# Engineering an antibody Fv against a SelT/SelW/SelH family protein

The target is a SelT/SelW/SelH family protein from Anaerolineaceae.

Target sequence: MINKLSIEYCVPCQFEKSATDLAAILQDQFGLPKDAITLIPSKKIGTFEVMVNDELIYSKQKSGRLPQPDEIINLILLQKKDRGNG

Starting Fv, numbered sequentially along each chain: VH: EVKLEESGGGLVQPGGSMKLSCVASGFTFDIYYMNWVRQSPEKGLEWVAEISTKAAGGGTHYAESVKGRFTISRDDSKSSVYLQMNNLRPEDTGIYYCTRLSYMAFDYWGQGTLVTVSA VL: DIVLTQSPASLAVSLGQRATISCRASESVSLYGINLMNWFQQKPGQPPKLLIYSASKLASGVPARFSGSGSGTDFSLNIHPMEEDDIAMYFCQQNAYTPTTFGGGTKLEIK

Folding the sequences together gives this model.
């Protein structure tokens, strides 16, 4: 179950639309209530970080780019799937 | 247009080695998990290996039947995924497809490359 | 490993009629409420082609006469109306568990 999801994004970089668009797609895809998703504005230049249930799913610091929405959907599902013989 | 092209298949003796390549074009390669799936008349479609993206940590997973013998790798600068196959067995015979993962589904496949492991 | 059992193994359907192919999973194939059952078409000498993902979602470029349904362990692929171009093998695949697994296939023919 997805209990909380957060998107930290760089405000000076103008990443707000990317963050809000991604949040809307994830809400629709997983049937999430609006309060399950937290958008976190940040002054850190270049930041775009996605957390699900206190686990880091995507880091722009590591990838060097903004994520595609289908990429994030896959990462959420793959993280759940990757439990052993599960 | 999305394209995946496998190469490197052929005839090899049991115990031998072979490296398959798959070159991608027409999409942003580095955001997709890539997979190898093989097909034989006896076992049908069988998943072989998966490699994650750099953003996800580059992790790999293998079917139990190939673990320790096969290694999947990728080179994002060449939009390519590879399958190194060592200590090949007759049961590894089949058509090997590379395929990309999107929405937890294999949405594009290459034409396949035939691997025959026979004395 | 999750076993997928397709039925029937072979099916002949008249042009214009409905073809229904069944896939049953040995365990539920749902993650976060999403049914991770996919359907593929394969014609001789060609790779598999994705038709349906997430049980019921139509893949890009696939005609609307294809549809998928089901949840948990029981899934179906429907083709209506049946056309000559639909003569092929059809496979289901679950991707909720590692290893991802495929059904044994259903051969679809014109009656």
């Amino acid at each position: 179950m997805i209990n909380k999801l957060s998107i930290e994004y760089c405000v000076p970089c103008q990443f707000e639309k990317s963050a809000t668009d991604l949040a809307a797609i994830l809400q629709d895809q997983f049937g999430l209530p609006k309060d399950a998703i937290t958008l976190i504005p940040s002054k850190k230049i270049g930041t775009f970080e996605v957390m699900v249930n206190d686990e880091l799913i995507y880091s722009k610091q590591k990838s060097g780019r903004l994520p595609q929405p289908d990429e994030i959907i896959n990462l959420i599902l793959l993280q759940k799937k990757d439990r052993g013989n599960g | 247009e999305v394209k995946l092209e496998e190469s490197g298949g052929g005839l090899v003796q049991p115990g031998g080695s072979m490296k398959l390549s798959c070159v991608a074009s027409g999409f942003t390669f580095d955001i997709y998990y890539m997979n190898w799936v093989r097909q034989s008349p006896e076992k049908g479609l069988e998943w072989v290996a998966e490699i994650s993206t750099k953003a996800a940590g580059g992790g790999t997973h293998y079917a139990e039947s190939v673990k320790g013998r096969f290694t999947i790798s990728r080179d994002d600068s060449k939009s390519s995924v590879y399958l190194q196959m060592n200590n090949l067995r007759p049961e590894d015979t089949g058509i090997y497809y590379c395929t990309r993962l999107s929405y937890m589904a294999f949405d594009y496949w290459g034409q396949g490359t035939l691997v025959t492991v026979s004395a | 490993d999750i076993v997928l059992t397709q039925s029937p193994a072979s099916l002949a359907v008249s042009l214009g009629q409905r073809a229904t192919i069944s896939c049953r999973a040995s365990e539920s194939v749902s993650l976060y409420g999403i049914n991770l059952m996919n359907w593929f078409q394969q014609k001789p000498g060609q790779p598999p082609k994705l038709l349906i993902y997430s049980a019921s979602k139509l893949a890009s470029g696939v005609p609307a006469r294809f549809s998928g349904s089901g949840s948990g362990t029981d899934f179906s692929l429907n083709i209506h109306p049946m056309e000559e171009d639909d003569i092929a093998m059809y496979f289901c695949q679950q991707n909720a568990y590692t290893p991802t697994t495929f059904g044994g296939g259903t051969k679809l023919e014109i009656k």

All structures and binding effects described here are computed, not measured.

## 1. VH L101K with VL N95W/T98Q

VH Leu101 rests against target Leu78. VL Asn95 hydrogen-bonds to target Lys81, and VL Thr98 grazes Lys81 and Asp82. Predicted affinity falls steeply, and the starting design remains the running best.

No reliable bound arrangement emerges, so contacts cannot explain the fall. A charge beside a nonpolar leucine or the loss of a hydrogen bond could contribute.

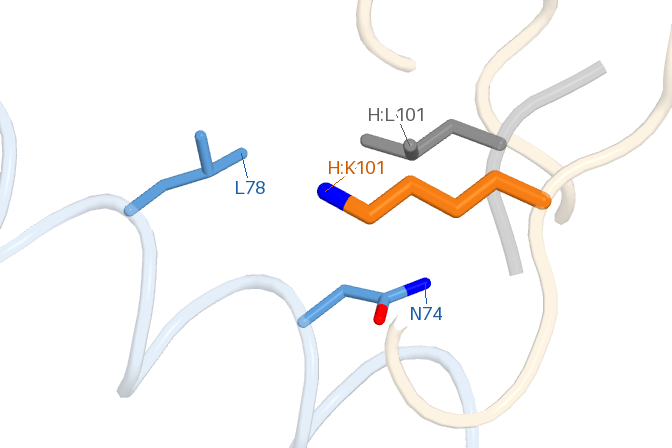
VH L101K near target Asn74 and Leu78, with the old side chain gray, the new one orange and target residues blue. Each close-up shows one of several predicted models, with close polar atoms joined by dashes; the text goes by what most predictions agree on, which may be fewer bonds.

## 2. VH E50F/L101F

Both positions face target Leu78, which VH Glu50 brushes and VH Leu101 contacts more fully. The variant ranks far worse and is discarded.

The model cannot place this Fv with confidence. Two aromatic rings may crowd the space around Leu78.

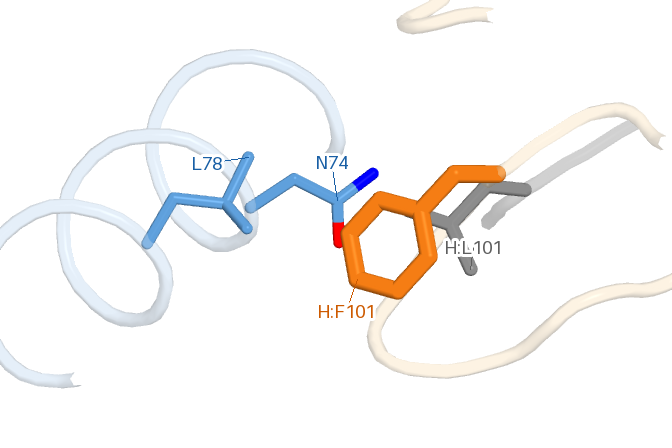
VH L101F beside target Asn74 and Leu78.

## 3. VH Y33F/M104V

VH Tyr33 lies against target Leu75 and Leu78. VH Met104 contacts target Leu77 and Leu78, and its backbone hydrogen-bonds to Asn74. By the model, the variant is far less likely to bind, so the starting design stays.

The new contacts are uncertain. Short, branched valine may miss leucines that methionine reaches, although this variant does not separate the two substitutions.

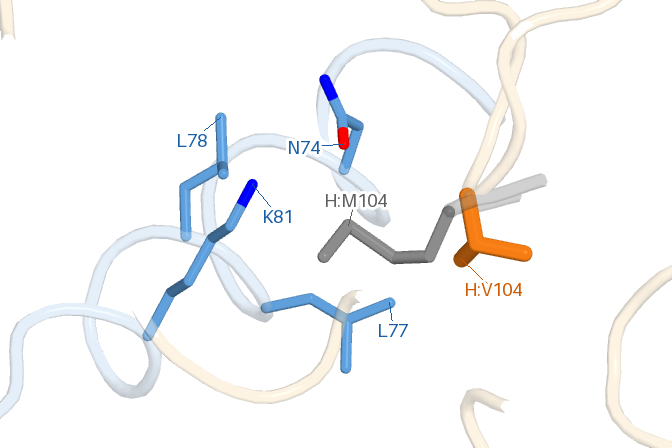
VH M104V with target Asn74, Leu77, Leu78 and Lys81.

## 4. VH D30S/I31Y

VH Asp30 forms a salt bridge with target Arg65, while VH Ile31 touches Arg65, Gln68 and Glu71. The pair is predicted to boost binding and becomes the running best.

VH Ser30 only skims Arg65, VH Tyr31 contacts Arg65 and Gln68, and VH Ala55 no longer packs against target Tyr58. Fewer contacts do not explain a gain, but an aromatic ring may suit the flat ends of arginine and glutamine.

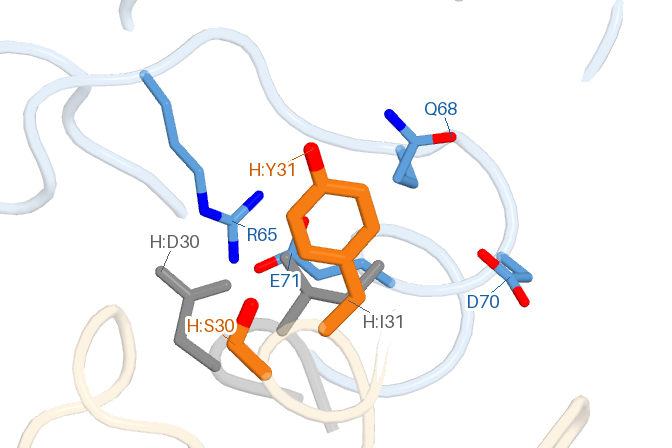
VH D30S/I31Y with target Arg65, Gln68, Asp70 and Glu71.

## 5. VH S102R with VL N35S

VH Ser102 hydrogen-bonds to target Asp70, while VL Asn35 has no consistent target contact. Predicted affinity rises, and both substitutions carry forward.

VH Arg102 forms a salt bridge with Asp70, VL Ser35 remains without a steady partner, and VH Tyr103 loses its packing against target Ile73. Charge pairing plausibly helps, though an indirect VL effect is possible.

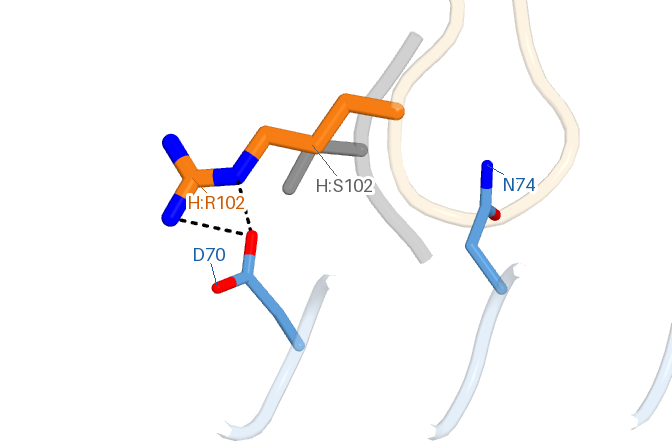
VH S102R beside target Asp70 and Asn74.

## 6. VL I34V/Y97S

VL Ile34 sits against target Phe30 and Leu77, and VL Tyr97 grazes target Lys81. The variant ranks about the same and is not adopted.

VL Val34 keeps both nonpolar contacts, suggesting that a smaller residue suffices. VL Ser97 brushes target Lys81 and Asn85. New hydrogen bonds, from VL Lys57 to target Gln29 and VL Thr98 to Asn85, bring no evident net benefit.

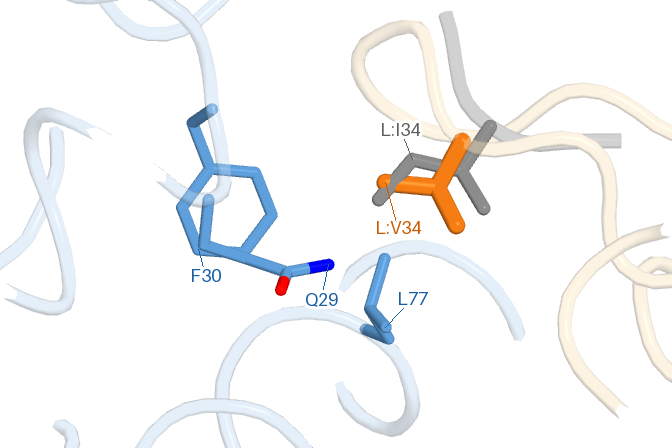
VL I34V with target Gln29, Phe30 and Leu77.

## 7. VL Y32I/I34L/N95W

VL Tyr32 nestles among target Met1, Ile2, Phe30, Ile76, Leu77 and Lys80. VL Ile34 shares Phe30 and Leu77, and VL Asn95 hydrogen-bonds to target Lys81. These substitutions are predicted to diminish binding greatly and are dropped.

Without a dependable model of the complex, the cause is unclear. Isoleucine may cover the broad nonpolar patch poorly, and VL N95W, shared with variant 1, is also suspect.

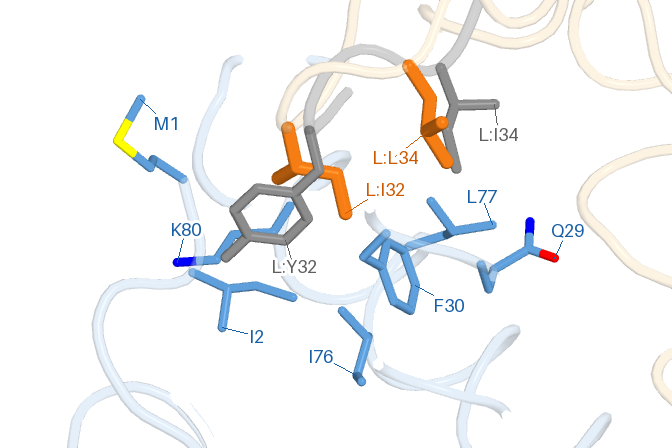
VL Y32I/I34L among target Met1, Ile2, Phe30, Ile76, Leu77 and Lys80.

## 8. VH Y31F/Y33M with VL S30T

VH Tyr31 contacts target Arg65 and Gln68, VH Tyr33 spans target Leu75 and Leu78, and VL Ser30 has no steady partner. This variant ranks worse, leaving the running best in place.

VH Phe31 keeps both contacts, VH Met33 retains only Leu78, and VL Thr30 grazes target Asn85. VH Ala56 picks up Leu75, but VH Tyr103 loses its backbone hydrogen bond to target Asn74, and VL Ile34 leaves target Phe30. A ring at VH 33 may help seat the interface.

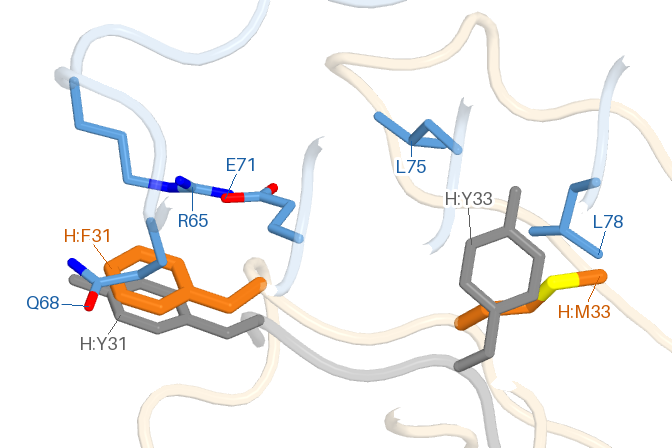
VH Y31F/Y33M with target Arg65, Gln68, Leu75 and Leu78.

## 9. VH Y103I with VL I34V/Y97S/T98R

The VH Tyr103 backbone hydrogen-bonds to target Asn74, and VL Ile34 contacts target Phe30 and Leu77. VL Tyr97 and Thr98 brush target Lys81, the latter also Asp82. By the model, the variant is more likely to bind, and it becomes the running best.

VH Ile103 keeps the backbone bond and adds packing against target Asp70 and Ile73, while VH Leu101 reaches Asn74. VL Arg98 forms a salt bridge with Asp82 and lies against Lys81 despite their like charges. Since VL I34V/Y97S makes little difference in variant 6, the gain probably comes from VH Ile103, VL Arg98 or both.

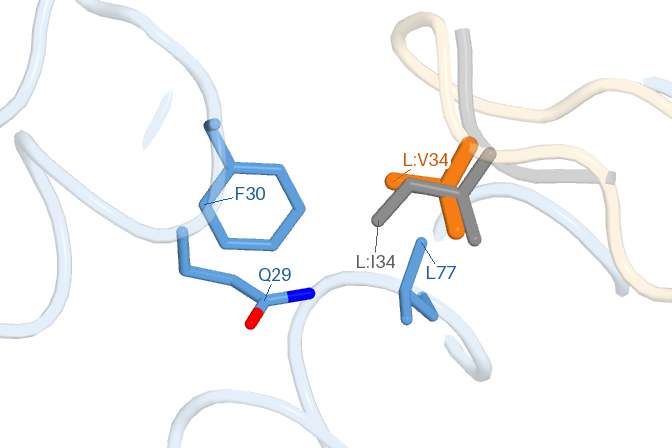
VL I34V beside target Gln29, Phe30 and Leu77.

## 10. VH A55S with VL S97N

VH Ala55 lightly touches target Tyr58, Ser63, Arg65 and Glu71, and VL Ser97 skims target Lys81 and Asn85. Predicted affinity holds about level, so neither substitution is kept.

VH Ser55 settles against Ser63, and VL Asn97 hydrogen-bonds to Asn85. Such polar contacts may merely replace interactions with water.

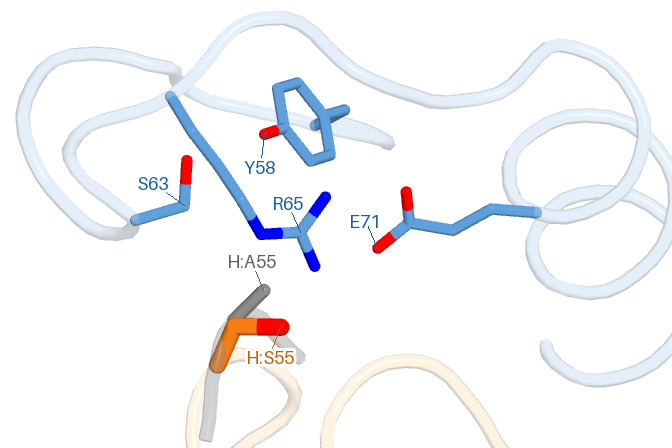
VH A55S with target Tyr58, Ser63, Arg65 and Glu71.

## 11. VH R102L with VL V34D

VH Arg102 pairs with target Asp70, and VL Val34 contacts target Phe30 and Leu77. The variant ranks far worse and is set aside.

VH Leu102 touches Asp70 without balancing its charge, and VH Leu101 leaves target Asn74. VL Asp34 trades its nonpolar contacts for a hydrogen bond to target Gln29. Either mismatch could be costly: leucine against a carboxylate, or aspartate beside a hydrophobic patch.

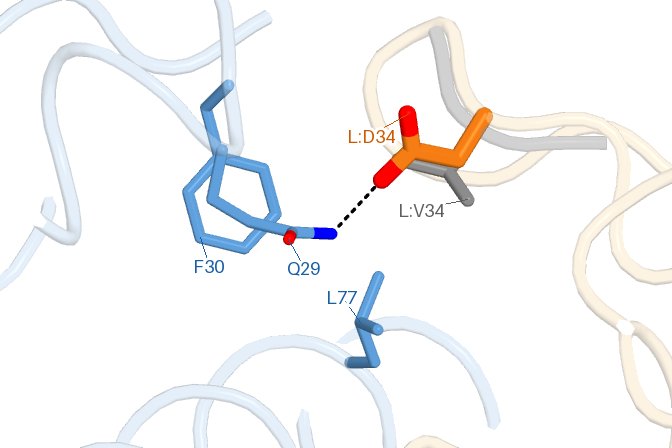
VL V34D near target Gln29, Phe30 and Leu77.

## 12. VH Y31R with VL L31W

VH Tyr31 lies against target Arg65 and Gln68, and VL Leu31 against target Leu77, Lys80 and Lys81. Predicted affinity falls sharply, and the running best stands.

VH Arg31 keeps its neighbors but brings positive charge close to Arg65. VL Trp31 loses Lys81 and hydrogen-bonds to the Leu77 backbone, while VL Tyr32 gains a hydrogen bond to target Gln79. Repulsion, tryptophan's bulk or both may outweigh these additions.

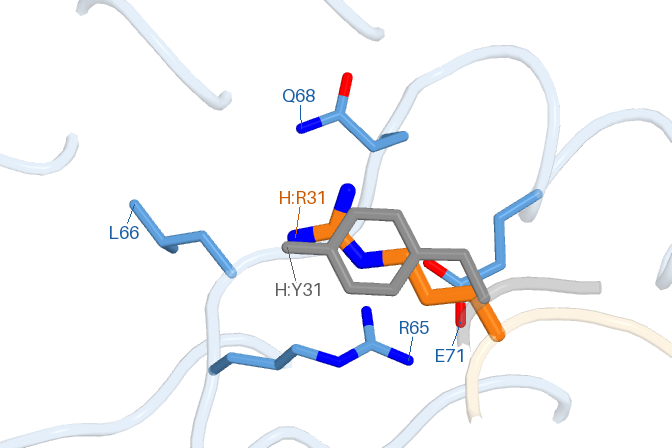
VH Y31R with target Arg65, Leu66, Gln68 and Glu71.

## 13. VH S30Y/R102G with VL L36I

VH Ser30 grazes target Arg65, VH Arg102 pairs with target Asp70, and VL Leu36 contacts target Leu77. The combination is predicted to boost binding and becomes the running best.

VH Tyr30 packs against Arg65, VH Tyr31 hydrogen-bonds to target Gln68, and the VH Gly102 backbone bonds to target Asn74 in place of VH Ile103. VL Ile36 only brushes Leu77, and VH Leu101 loses its packing against Asn74 and Leu78. The salt bridge appears dispensable here, perhaps offset by the added ring or a more flexible loop.

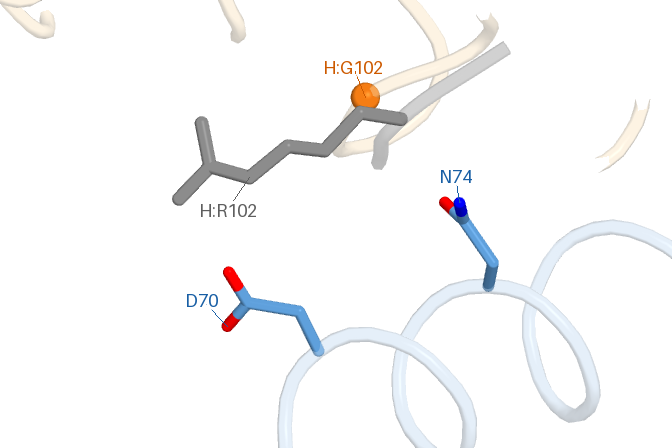
VH R102G beside target Asp70 and Asn74.

## 14. VH Y30S/I103P with VL S97Y/R98T

VH Tyr30 contacts target Arg65, and VH Ile103 target Asp70 and Ile73. VL Ser97 skims target Lys81, while VL Arg98 contacts Lys81 and pairs with Asp82. The model finds this variant much less likely to bind, and it is discarded.

All four new residues make only glancing contacts. Hydrogen bonds to target Gln29 and Gln68 also vanish, although VH Met104 gains packing against target Asn74. The lost contacts probably act together, and proline may constrain the loop.

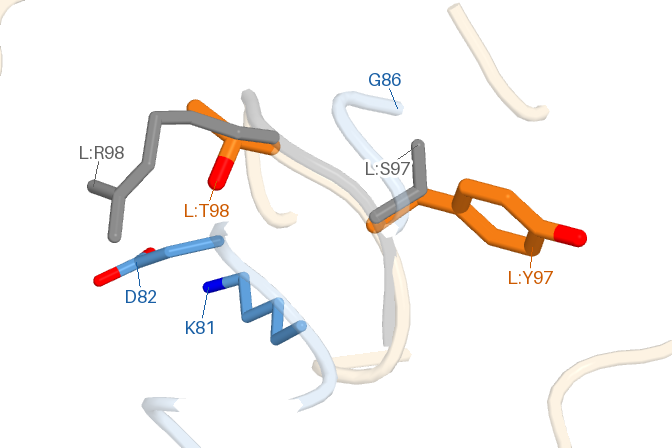
VL S97Y/R98T with target Lys81, Asp82 and Gly86.

## 15. VH Y33F with VL V34A

VH Tyr33 spans target Leu75 and Leu78, and VL Val34 touches target Phe30. Predicted affinity is essentially unchanged, so the running best is retained.

VH Phe33 holds both leucines, whereas VL Ala34 has no lasting contact. The hydroxyl seems unnecessary, which points toward VH M104V as the liability in variant 3, albeit in a different background.

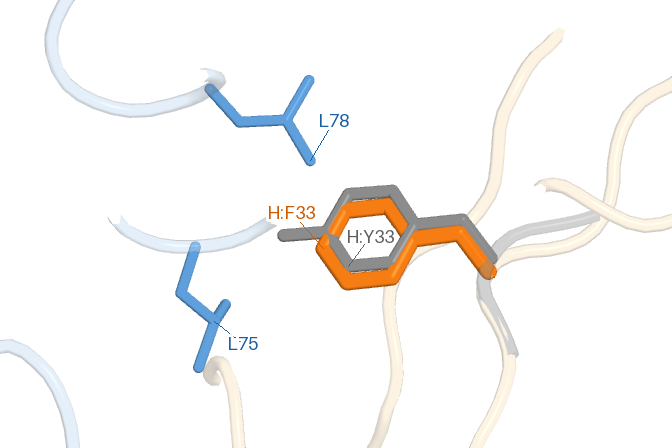
VH Y33F against target Leu75 and Leu78.

## What the target wants from a binder

Variant 13 is the overall best and ranks far better than the start, with a confidently predicted interface. It carries VH D30Y/I31Y/S102G/Y103I and VL I34V/N35S/L36I/Y97S/T98R.

Final sequence: VH: EVKLEESGGGLVQPGGSMKLSCVASGFTFYYYYMNWVRQSPEKGLEWVAEISTKAAGGGTHYAESVKGRFTISRDDSKSSVYLQMNNLRPEDTGIYYCTRLGIMAFDYWGQGTLVTVSA VL: DIVLTQSPASLAVSLGQRATISCRASESVSLYGVSIMNWFQQKPGQPPKLLIYSASKLASGVPARFSGSGSGTDFSLNIHPMEEDDIAMYFCQQNASRPTTFGGGTKLEIK

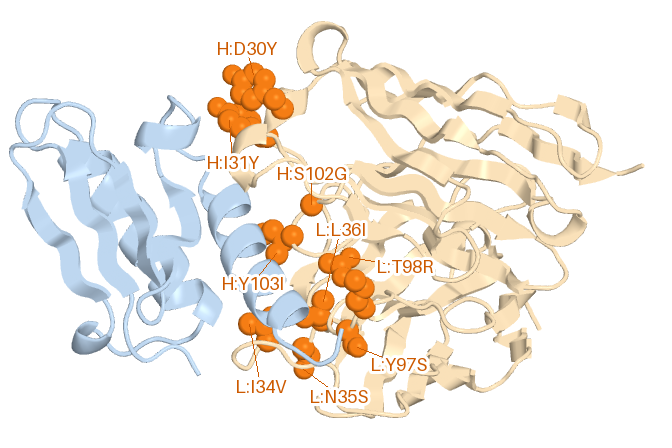
The final complex, with the target pale blue, the binder pale orange and side chains that differ from the start as orange spheres.

The predictions favor nonpolar cover for the target's helical surface: an aromatic ring at VH 33 for Leu75 and Leu78, isoleucine at VH 103 for Ile73, and methionine at VH 104 for Leu77 and Leu78. VL Leu31 and Tyr32 extend that cover toward target Lys80 and Phe30.

Around this core, they favor tyrosines at VH 30 and 31 for target Arg65 and Gln68, and backbone hydrogen bonds from VH Gly102 and Met104 to target Asn74. VL Asn95 and Arg98 partner target Lys81 and Asp82. VL 34 tolerates small nonpolar residues, and VL 97 accepts varied side chains.

Because substitutions come in groups, individual liabilities remain inferences. The predictions disfavor charges beside nonpolar patches, positive charge near target Arg65, added bulk around VH 101 or at VL 31 and 95, smaller residues at VL 32 or VH 104, and proline at VH 103. Extra hydrogen bonds do not reliably raise predicted affinity.